# Nanobody swaps against a DnaA N-terminal domain-containing protein

The target is a DnaA N-terminal domain-containing protein from Bacillaceae.

Target sequence: MEQWKQVLHLISERISKPSFETWLKNTTAEIKDDVVIVKTKNEFQADWLEERYKTMMIETIKEVTGHTMEVEITGQTIQKNMEFQSSKELPKSAFDELKGLILAQQKKIQELEDRIARLEQK

Starting nanobody, numbered sequentially along the chain: QVQLQESGGGLVQAGGSLRLSCAASGSISIPKFMGWYRQAPGKQREFVAISFGGRTDYAGSVKGRFTISRDNAKNTVYLQMNSLEPEDTAVYYCNVHDGPGEYWGQGTQVTVSA

Predicted complex (target, then binder):
């Protein structure tokens, strides 16, 4: 969406460069039925933008388009990291352990309560 | 006005640990959105970790080694840095969001020697 690039440019002038580059620079957007659908790399980024920047997006979209539009923010999950859990080389097991505990295993709180086992070791 | 004070930086050998602290004072009582960024010499300030709403996320290069935590009674966020590598050498900045405001500390130097 070409207007989205203009929206991002205006936002970049209103927030810090590190925050813009971390959370907003690589977003894309499209319009469907008066709703701007903003796409992010993952669901955490989407939730962060929802909590911190959604109001600013709505206001800036109105400045660019002249219309008040709803904003939906959705993450796109990338699966690469899940495919590489069995690396044997370095103490990446601290990272894999954290990944097992946090990503699969915050669900682990629930899965552990139900079944507990079966988290790939750890 | 919100004021941020980082501490805990210093010189450490590779494989070592440091714990950074960032105390928030001024008009906010409990920071909802707190995080850490860092800037190595000649590079742009980059994301390290963030905490909001009981959720956390980390840059890929620090996942598994760094842990963000907070003490709401002291309005303080921590960054526990383990298994430090020379590539972690940077000035570390605390970042806080409160309503429309975004606030940064002055930074604390972390130097990891080989």
């Amino acid at each position: 969406m070409e207007q989205w690039k203009q929206v991002l440019h205006l936002i970049s002038e209103r927030i810090s460069k590190p925050s813009f580059e971390t959370w907003l620079k690589n977003t894309t957007a499209e319009i469907k039925d008066d709703v701007v659908i903003v796409k992010t790399k993952n669901e955490f980024q989407a939730d962060w933008l929802e909590e911190r920047y959604k109001t600013m997006m709505i206001e800036t979209i109105k400045e660019v388009t002249g219309h008040t539009m709803e904003v939906e923010i959705t993450g796109q999950t990338i699966q690469k990291n899940m495919e590489f859990q069995s690396s044997k080389e370095l103490p990446k097991s601290a990272f894999d352990e954290l990944k097992g505990l946090i990503l699969a295993q915050q669900k682990k709180i629930q899965e552990l309560e139900d079944r507990i086992a079966r988290l790939e070791q750890k | 006005q919100v004021q941020l004070q980082e501490s805990g930086g210093g010189l450490v050998q590779a494989g070592g640990s440091l714990r950074l602290s960032c105390a928030a004072s001024g008009s906010i009582s409990i920071p909802k959105f707190m995080g850490w960024y860092r800037q190595a010499p000649g590079k742009q300030r980059e994301f390290v970790a963030i905490s909001f709403g009981g959720r956390t996320d980390y840059a890929g290069s620090v996942k598994g080694r760094f842990t963000i935590s907070r003490d709401n009674a002291k309005n303080t966020v921590y960054l526990q840095m383990n298994s430090l590598e020379p590539e972690d050498t940077a000035v570390y900045y605390c970042n806080v969001h409160d309503g429309p405001g975004e606030y940064w500390g002055q930074g604390t130097q972390v130097t990891v020697s080989a």

All structures and binding effects here are model predictions, so experiments could show something different.

## Trial 1: F33I+I50F+F52W

Problem: Binder Phe33 touches target Trp48 and Glu51, Ile50 meets Trp23, Phe44 and Trp48, and Phe52 covers Phe44, Asp47, Trp48 and Glu51. Does F33I+I50F+F52W gain or lose affinity against the parent sequence, initially the starting nanobody?

Solution: It loses much of its predicted affinity. Trp52 keeps its partners, but Ile33 retains only target Trp48 and Phe50 only Trp23. The larger rings may fit this aromatic patch poorly.

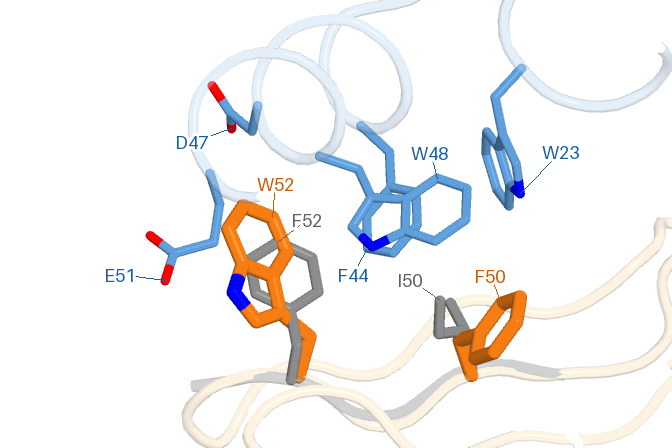
F52W and I50F near target Trp23, Phe44 and Trp48, with the old binder overlaid (old side chains gray, new orange, target blue). Only one of the repeated predictions is pictured each time, with dashes for its possible hydrogen bonds; the description keeps to bonds found in a majority of the models.

## Trial 2: T56K+E102D

Problem: Binder Thr56 grazes target Phe44, while Glu102 hydrogen-bonds to Ser16 and Ser19. Is T56K+E102D better, worse or a tie?

Solution: Worse, by prediction. Lys56 still grazes Phe44 and the shorter Asp102 keeps the serine bonds, so the contacts leave the drop unexplained.

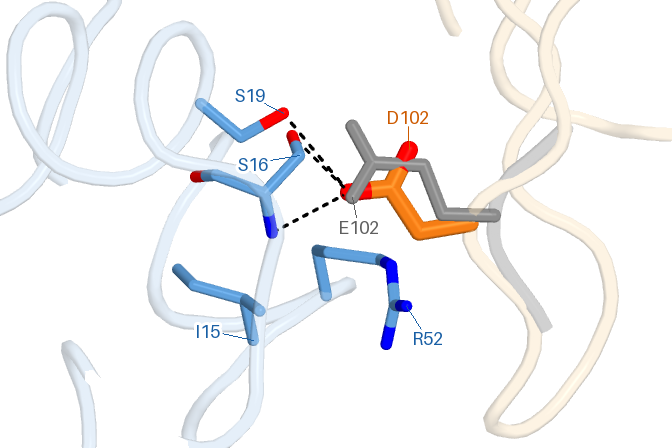
E102D beside target Ser16 and Ser19.

## Trial 3: I50P+F52N

Problem: In the binder's CDR2, Ile50 and Phe52 cover the target's aromatic patch, with Phe52 extending to Asp47 and Glu51. How does I50P+F52N look for binding?

Solution: Poor; predicted binding deteriorates sharply. Pro50 keeps its partners, but Asn52 loses both acidic residues, and binder Phe47 leaves target Trp23. Small, polar asparagine probably covers this surface badly, and proline may distort the strand.

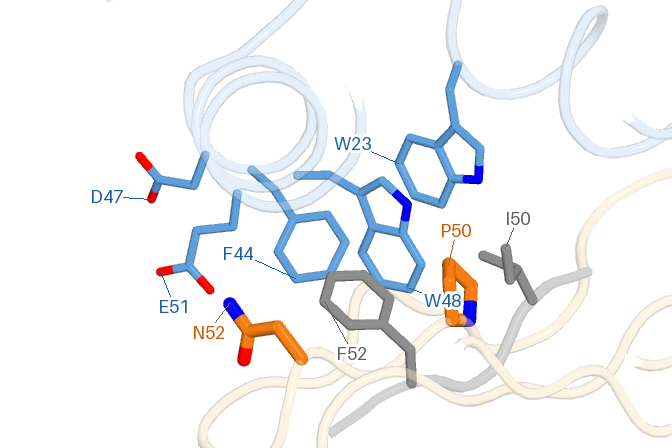
I50P and F52N against target Trp23, Phe44 and Trp48.

## Trial 4: F33L+R55M+E102D

Problem: Binder Phe33 touches target Trp48 and Glu51, Arg55 rests on Phe44 and salt-bridges Asp47, and Glu102 bonds to Ser16 and Ser19. Does F33L+R55M+E102D strengthen binding?

Solution: No, predicted binding weakens greatly, and no reliable complex emerges. Methionine cannot form the salt bridge, one plausible cost among these swaps.

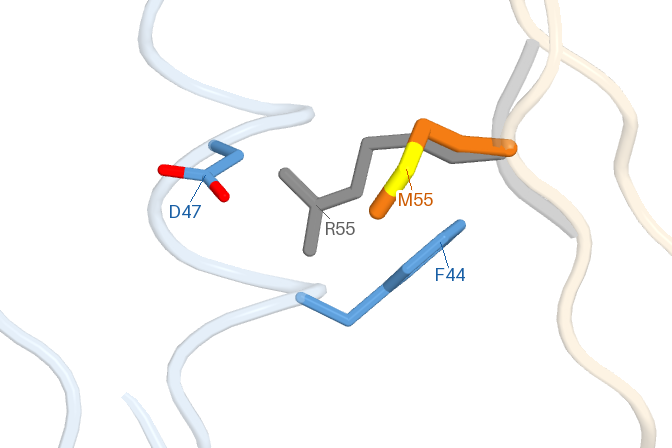
R55M near target Phe44 and Asp47, laid onto the parent's pose.

## Trial 5: F33H+R55K+G101D

Problem: Binder Phe33 meets target Trp48 and Glu51, Arg55 pairs with Asp47, and Gly101 brushes Arg52. Is F33H+R55K+G101D stronger or weaker?

Solution: Neither; predicted binding is about equal, and the parent sequence stays. His33 keeps its partners and adds a hydrogen bond to Glu51, Lys55 preserves the salt bridge, and Asp101 remains peripheral. Retaining a ring and a positive charge may explain the tolerance.

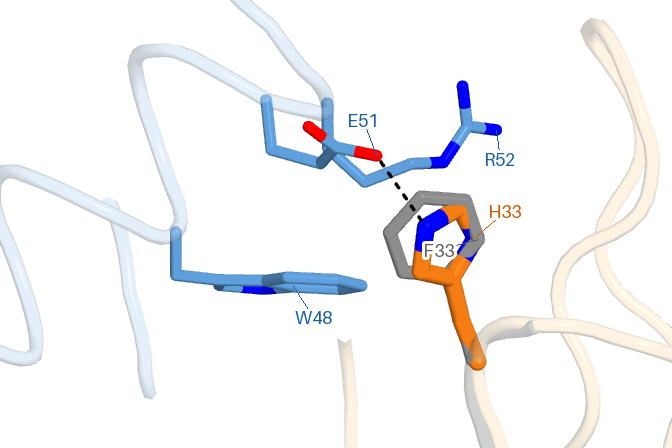
F33H beside target Trp48 and Glu51, with the old binder overlaid.

## Trial 6: G99R+E102W

Problem: In CDR3, binder Gly99 skims target Arg52 and Glu102 bonds to Ser16 and Ser19. Does G99R+E102W gain or lose affinity?

Solution: It loses heavily in the prediction, with no dependable binding mode. Tryptophan cannot accept hydrogen bonds as glutamate does, and Arg99 may repel target Arg52.

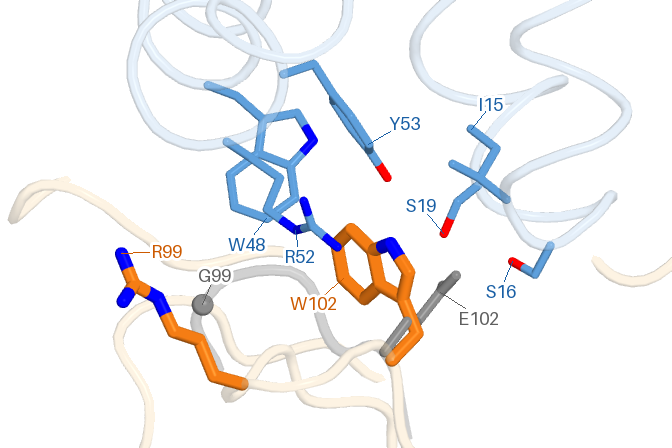
E102W and G99R near target Ser16, Ser19 and Arg52, laid onto the parent's pose.

## Trial 7: P31I+R55K

Problem: Binder Pro31 in CDR1 has no lasting target contact, while Arg55 engages target Phe44 and Asp47. Is P31I+R55K better, worse or a tie?

Solution: Better in the model, and this becomes the parent sequence. Lys55 keeps arginine's contacts and Ile31 adds none, so the contacts do not account for the gain. Removing proline might relax the loop.

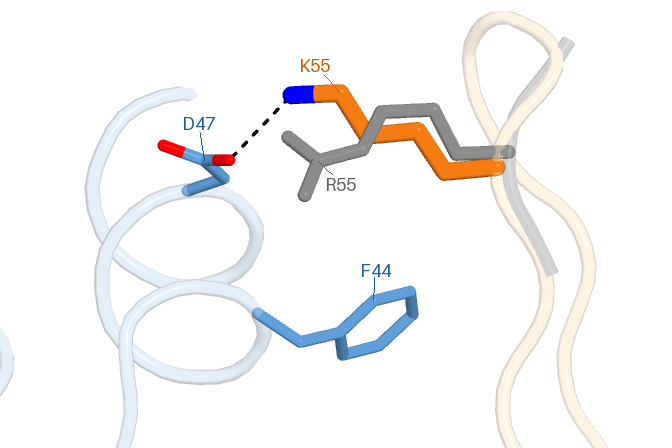
R55K beside target Phe44 and Asp47.

## Trial 8: I30P+F52Y+K55R

Problem: Binder Ile30 makes no regular target contact, Phe52 spans target Phe44, Asp47, Trp48 and Glu51, and Lys55 pairs with Asp47. How does I30P+F52Y+K55R look?

Solution: Poor; computed binding deteriorates. Tyr52 adds a hydrogen bond to Asp47's backbone, Arg55 keeps the salt bridge, and Pro30 stays uninvolved. Nothing here explains the decline, but an added bond clearly guarantees no gain.

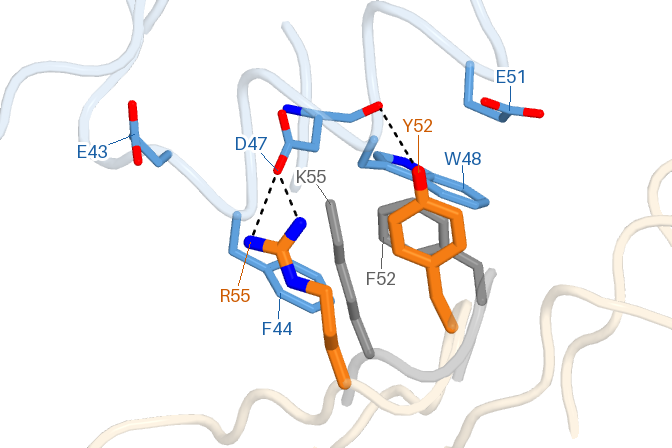
F52Y and K55R around target Phe44, Asp47 and Trp48.

## Trial 9: F33G+F52M+P100D

Problem: Binder Phe33 and Phe52 both touch target Trp48 and Glu51, while Pro100's backbone bonds to Arg52. Does F33G+F52M+P100D strengthen binding?

Solution: Yes, stronger binding is predicted, and all these swaps join the parent sequence. The pose shifts: Gly33 hardly reaches Trp48, but binder Lys32 now meets Trp48 and Glu51, and binder Tyr37 bonds to Thr22. Met52 and Asp100 keep their predecessors' contacts. Trading rings for glycine and flexible methionine may let the binder settle differently.

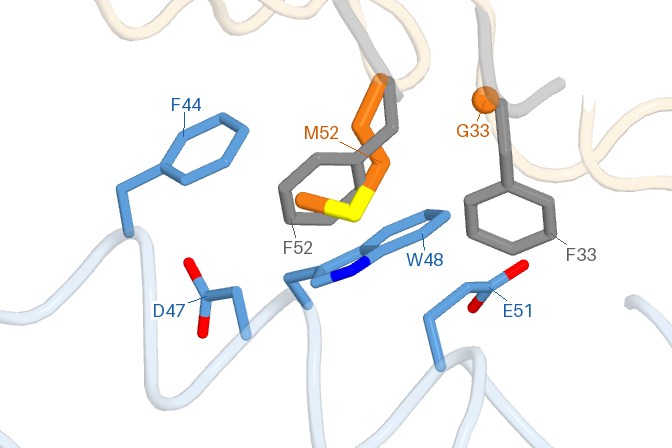
F52M and F33G near target Trp48 and Glu51, with the old binder overlaid.

## Trial 10: K32H+M52F

Problem: Binder Lys32 lies against target Trp48 and salt-bridges Glu51, and Met52 covers Phe44, Asp47, Trp48 and Glu51. Is K32H+M52F stronger or weaker?

Solution: Weaker, the model predicts. Phe52 keeps the same partners. His32 hydrogen-bonds to Glu51 but gives up Trp48 and the salt bridge, and binder Asp100 loses its bond to target Arg52. Lysine's reach and charge may suit this spot better.

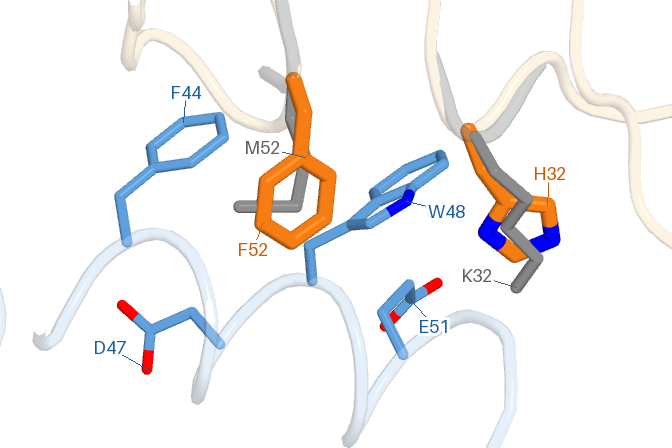
M52F and K32H near target Trp48 and Glu51, with the old binder overlaid.

## Trial 11: G33S+E102I

Problem: Binder Gly33 grazes target Trp48, and Glu102 bonds to Ser16 and Ser19. Does G33S+E102I gain or lose affinity?

Solution: Predicted affinity falls steeply, and the binder finds no convincing placement. Isoleucine's side chain cannot hydrogen-bond to the serines, a likely cost, though Ser33 may contribute too.

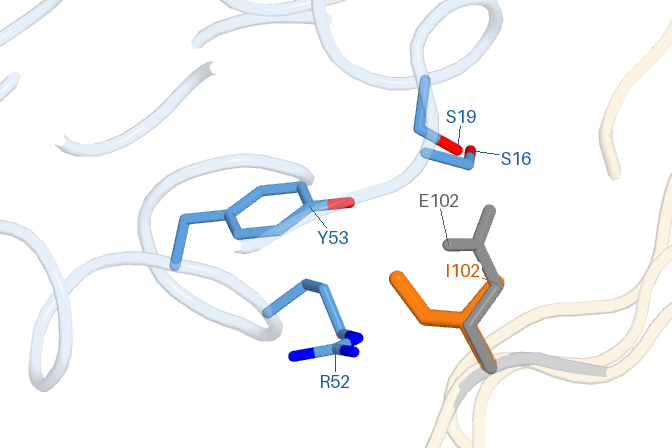
E102I near target Ser16 and Ser19, laid onto the parent's pose.

## Trial 12: I50L+D98H

Problem: Binder Ile50 sits against target Trp23, Phe44 and Trp48, while Asp98 in CDR3 has no consistent partner. Is I50L+D98H better, worse or a tie?

Solution: Better, as predicted binding improves, making this the parent sequence. Leu50 touches the same rings and His98 gains no steady partner. Leucine's branching may fit more snugly, but the contacts cannot say which swap helps.

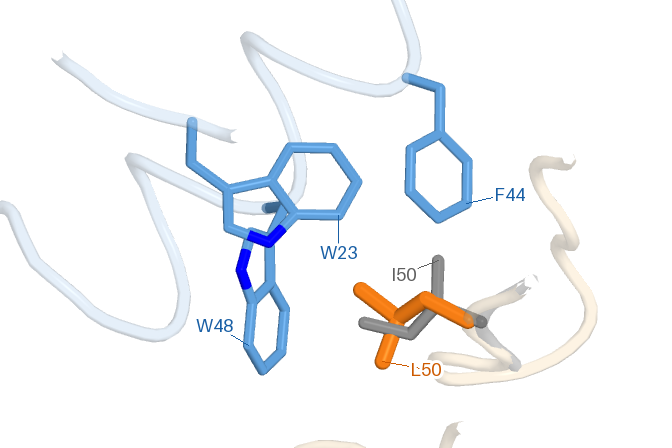
I50L among target Trp23, Phe44 and Trp48.

## Trial 13: G33E+M52L

Problem: Binder Gly33 sits just within reach of target Trp48, and Met52 stretches from Phe44 to Glu51. How does G33E+M52L look?

Solution: Very poor in the prediction, with no trustworthy complex. Glu33 may crowd Trp48 or repel target Glu51, and branched leucine may not follow methionine's path.

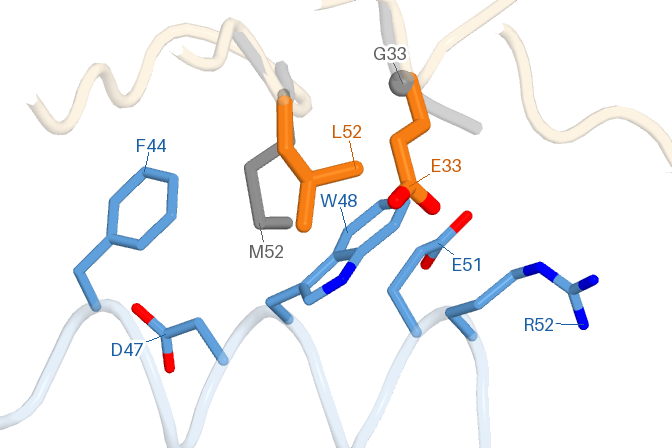
M52L and G33E near target Trp48 and Glu51, laid onto the parent's pose.

## Trial 14: L50F+M52R+H97E

Problem: Binder Leu50 and Met52 cover the target's aromatic patch, while His97 touches Trp48 and hydrogen-bonds to Arg52. Does L50F+M52R+H97E strengthen binding?

Solution: No, modelled binding weakens drastically and the pose is uncertain. Placing charges against Trp48 may be costly, and Phe50 may again be too bulky.

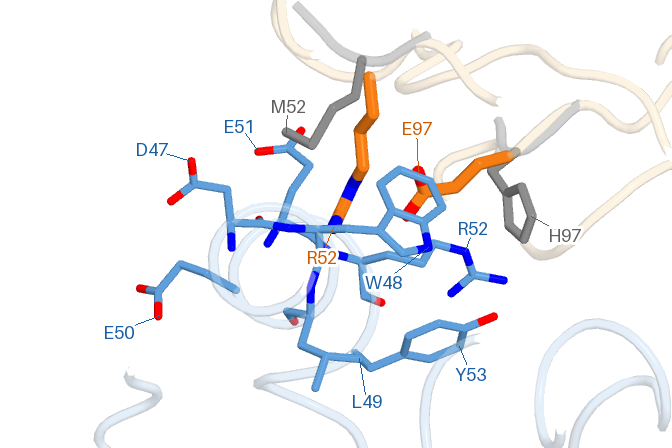
M52R and H97E near target Trp48, Glu51 and Arg52, laid onto the parent's pose.

## Trial 15: L50M+M52Y+D57R

Problem: Binder Leu50, Met52 and Asp57 all touch target Phe44, with Leu50 also reaching Trp23 and Trp48. Is L50M+M52Y+D57R stronger or weaker?

Solution: Weaker, by prediction. The swapped positions keep their partners and Arg57 adds target Asn42. However, binder Lys32 loses target Arg52 and binder Tyr37 loses its bond to Trp23, suggesting a subtly disturbed fit.

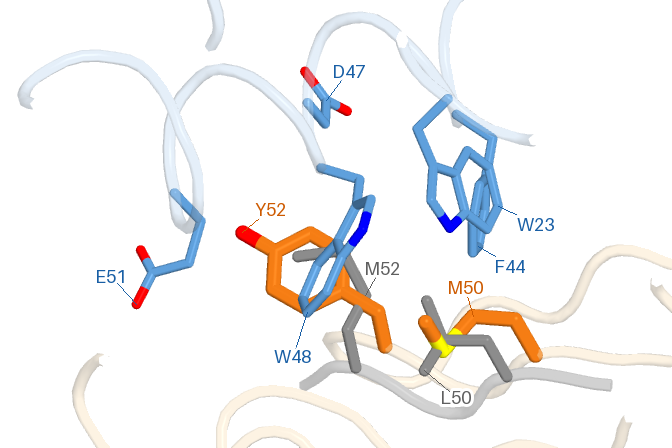
M52Y and L50M against target Trp23, Phe44 and Trp48.

## Trial 16: G33Q+N95Q

Problem: Binder Gly33 lightly touches target Trp48, as Asn95 does Ser19. Does G33Q+N95Q gain or lose affinity?

Solution: It suffers a large predicted loss. Gln33 rests on Trp48 and Gln95 bonds to Ser19, but binder Lys32 loses Trp48, Glu51 and Arg52. The longer side chains probably displace a more valuable neighbor.

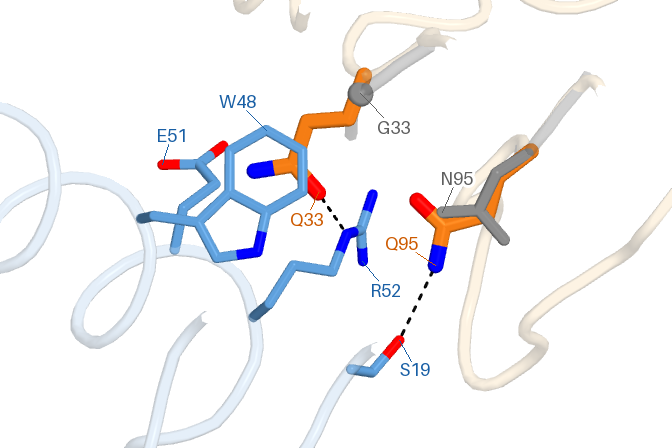
G33Q and N95Q near target Trp48 and Ser19.

## Trial 17: K32L+K55Y+T56W

Problem: Binder Lys32 contacts target Trp48, Glu51 and Arg52, Lys55 salt-bridges Asp47, and Thr56 skims Phe44. Is K32L+K55Y+T56W better, worse or a tie?

Solution: Far worse in the model, which offers no credible arrangement. Losing positive charges beside the target's acidic residues probably hurts, and Trp56 may crowd Phe44.

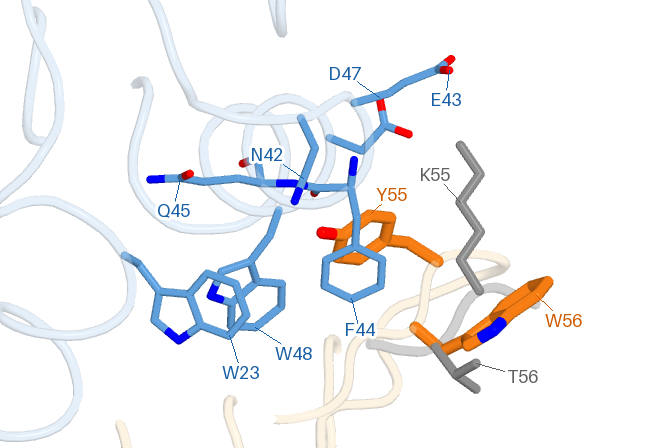
K55Y and T56W near target Phe44 and Asp47, laid onto the parent's pose.

## Trial 18: M52D+T56I+H97W

Problem: Binder Met52 spans target Phe44, Asp47, Trp48 and Glu51, Thr56 brushes Phe44, and His97 engages Trp48 and Arg52. How does M52D+T56I+H97W look?

Solution: Poor; predicted binding collapses, leaving the placement unresolved. Asp52 would put negative charge beside Asp47 and Glu51, and Trp97 may be too large.

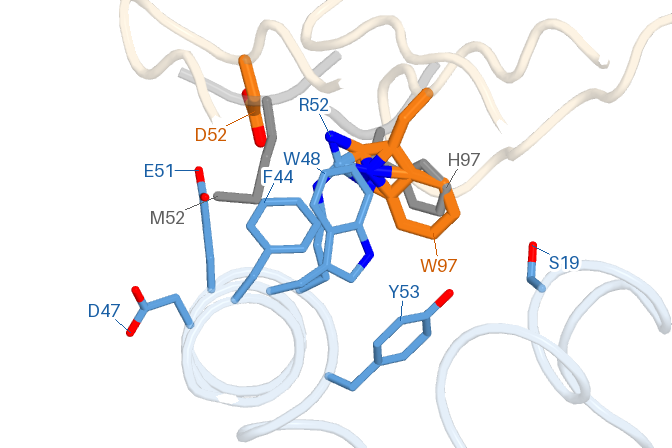
H97W and M52D near target Asp47, Trp48, Glu51 and Arg52.

## Trial 19: G99V+G101D

Problem: Binder Gly99 and Gly101 only graze target Arg52. Does G99V+G101D strengthen binding?

Solution: No; predicted binding roughly matches the parent sequence, which is retained. Val99 and Asp101 remain at the fringe of Arg52, probably too peripheral to matter.

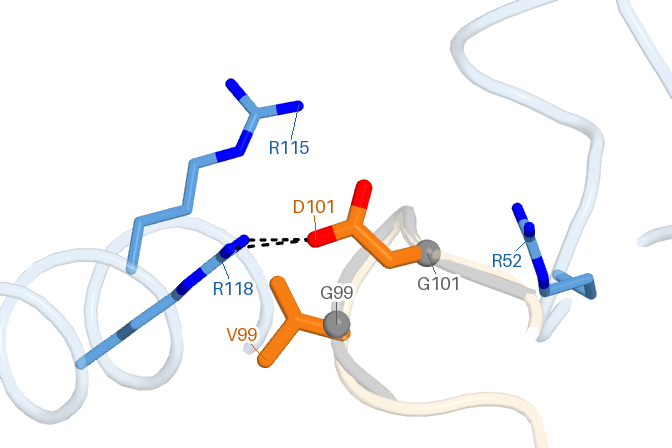
G99V and G101D with target Arg52, Arg115 and Arg118, and the old binder overlaid.

## The resulting design

The best design comes from trial 12 and carries P31I+F33G+I50L+F52M+R55K+D98H+P100D. Its predicted binding is far better than the start's, and its interface is modelled with confidence.

Final sequence: QVQLQESGGGLVQAGGSLRLSCAASGSISIIKGMGWYRQAPGKQREFVALSMGGKTDYAGSVKGRFTISRDNAKNTVYLQMNSLEPEDTAVYYCNVHHGDGEYWGQGTQVTVSA

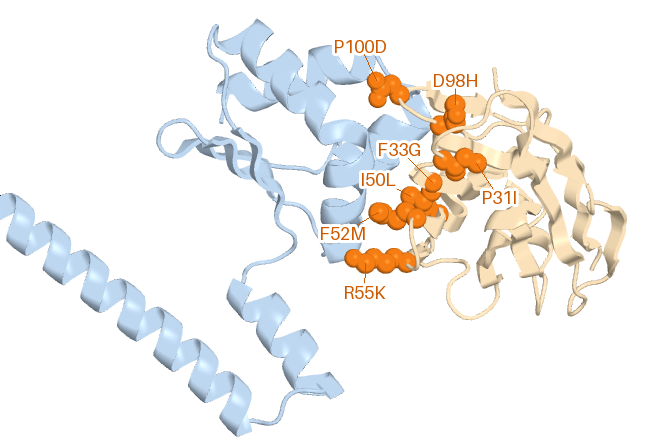
The final complex, with the target pale blue, the binder pale orange and changed side chains as orange spheres.

## What this target wants

The predictions favor moderately sized hydrophobic side chains over the target's aromatic patch: binder Leu50 against Trp23, Phe44 and Trp48, and flexible Met52 across Phe44, Asp47, Trp48 and Glu51. They also favor lysines alongside, with binder Lys55 pairing with Asp47 and Lys32 lying across Trp48, Glu51 and Arg52. In the final pose, glycine at binder position 33 appears to leave Lys32 room.

The preferred CDR3 is polar. Binder His97 and the backbone of Asp100 bond to target Arg52, while Glu102 bonds to Ser16 and Ser19. The untested framework residues Tyr37, Arg45, Phe47 and Trp104 cover the target's Ser16, Pro18, Thr22 and Trp23.

The predictions argue against rings at binder position 50, bulky or charged replacements for Met52, filling the space at Gly33, removing the positive charge at 32 or 55, and replacing His97 or Glu102. Because every trial combines swaps, these preferences are inferences from groups of changes.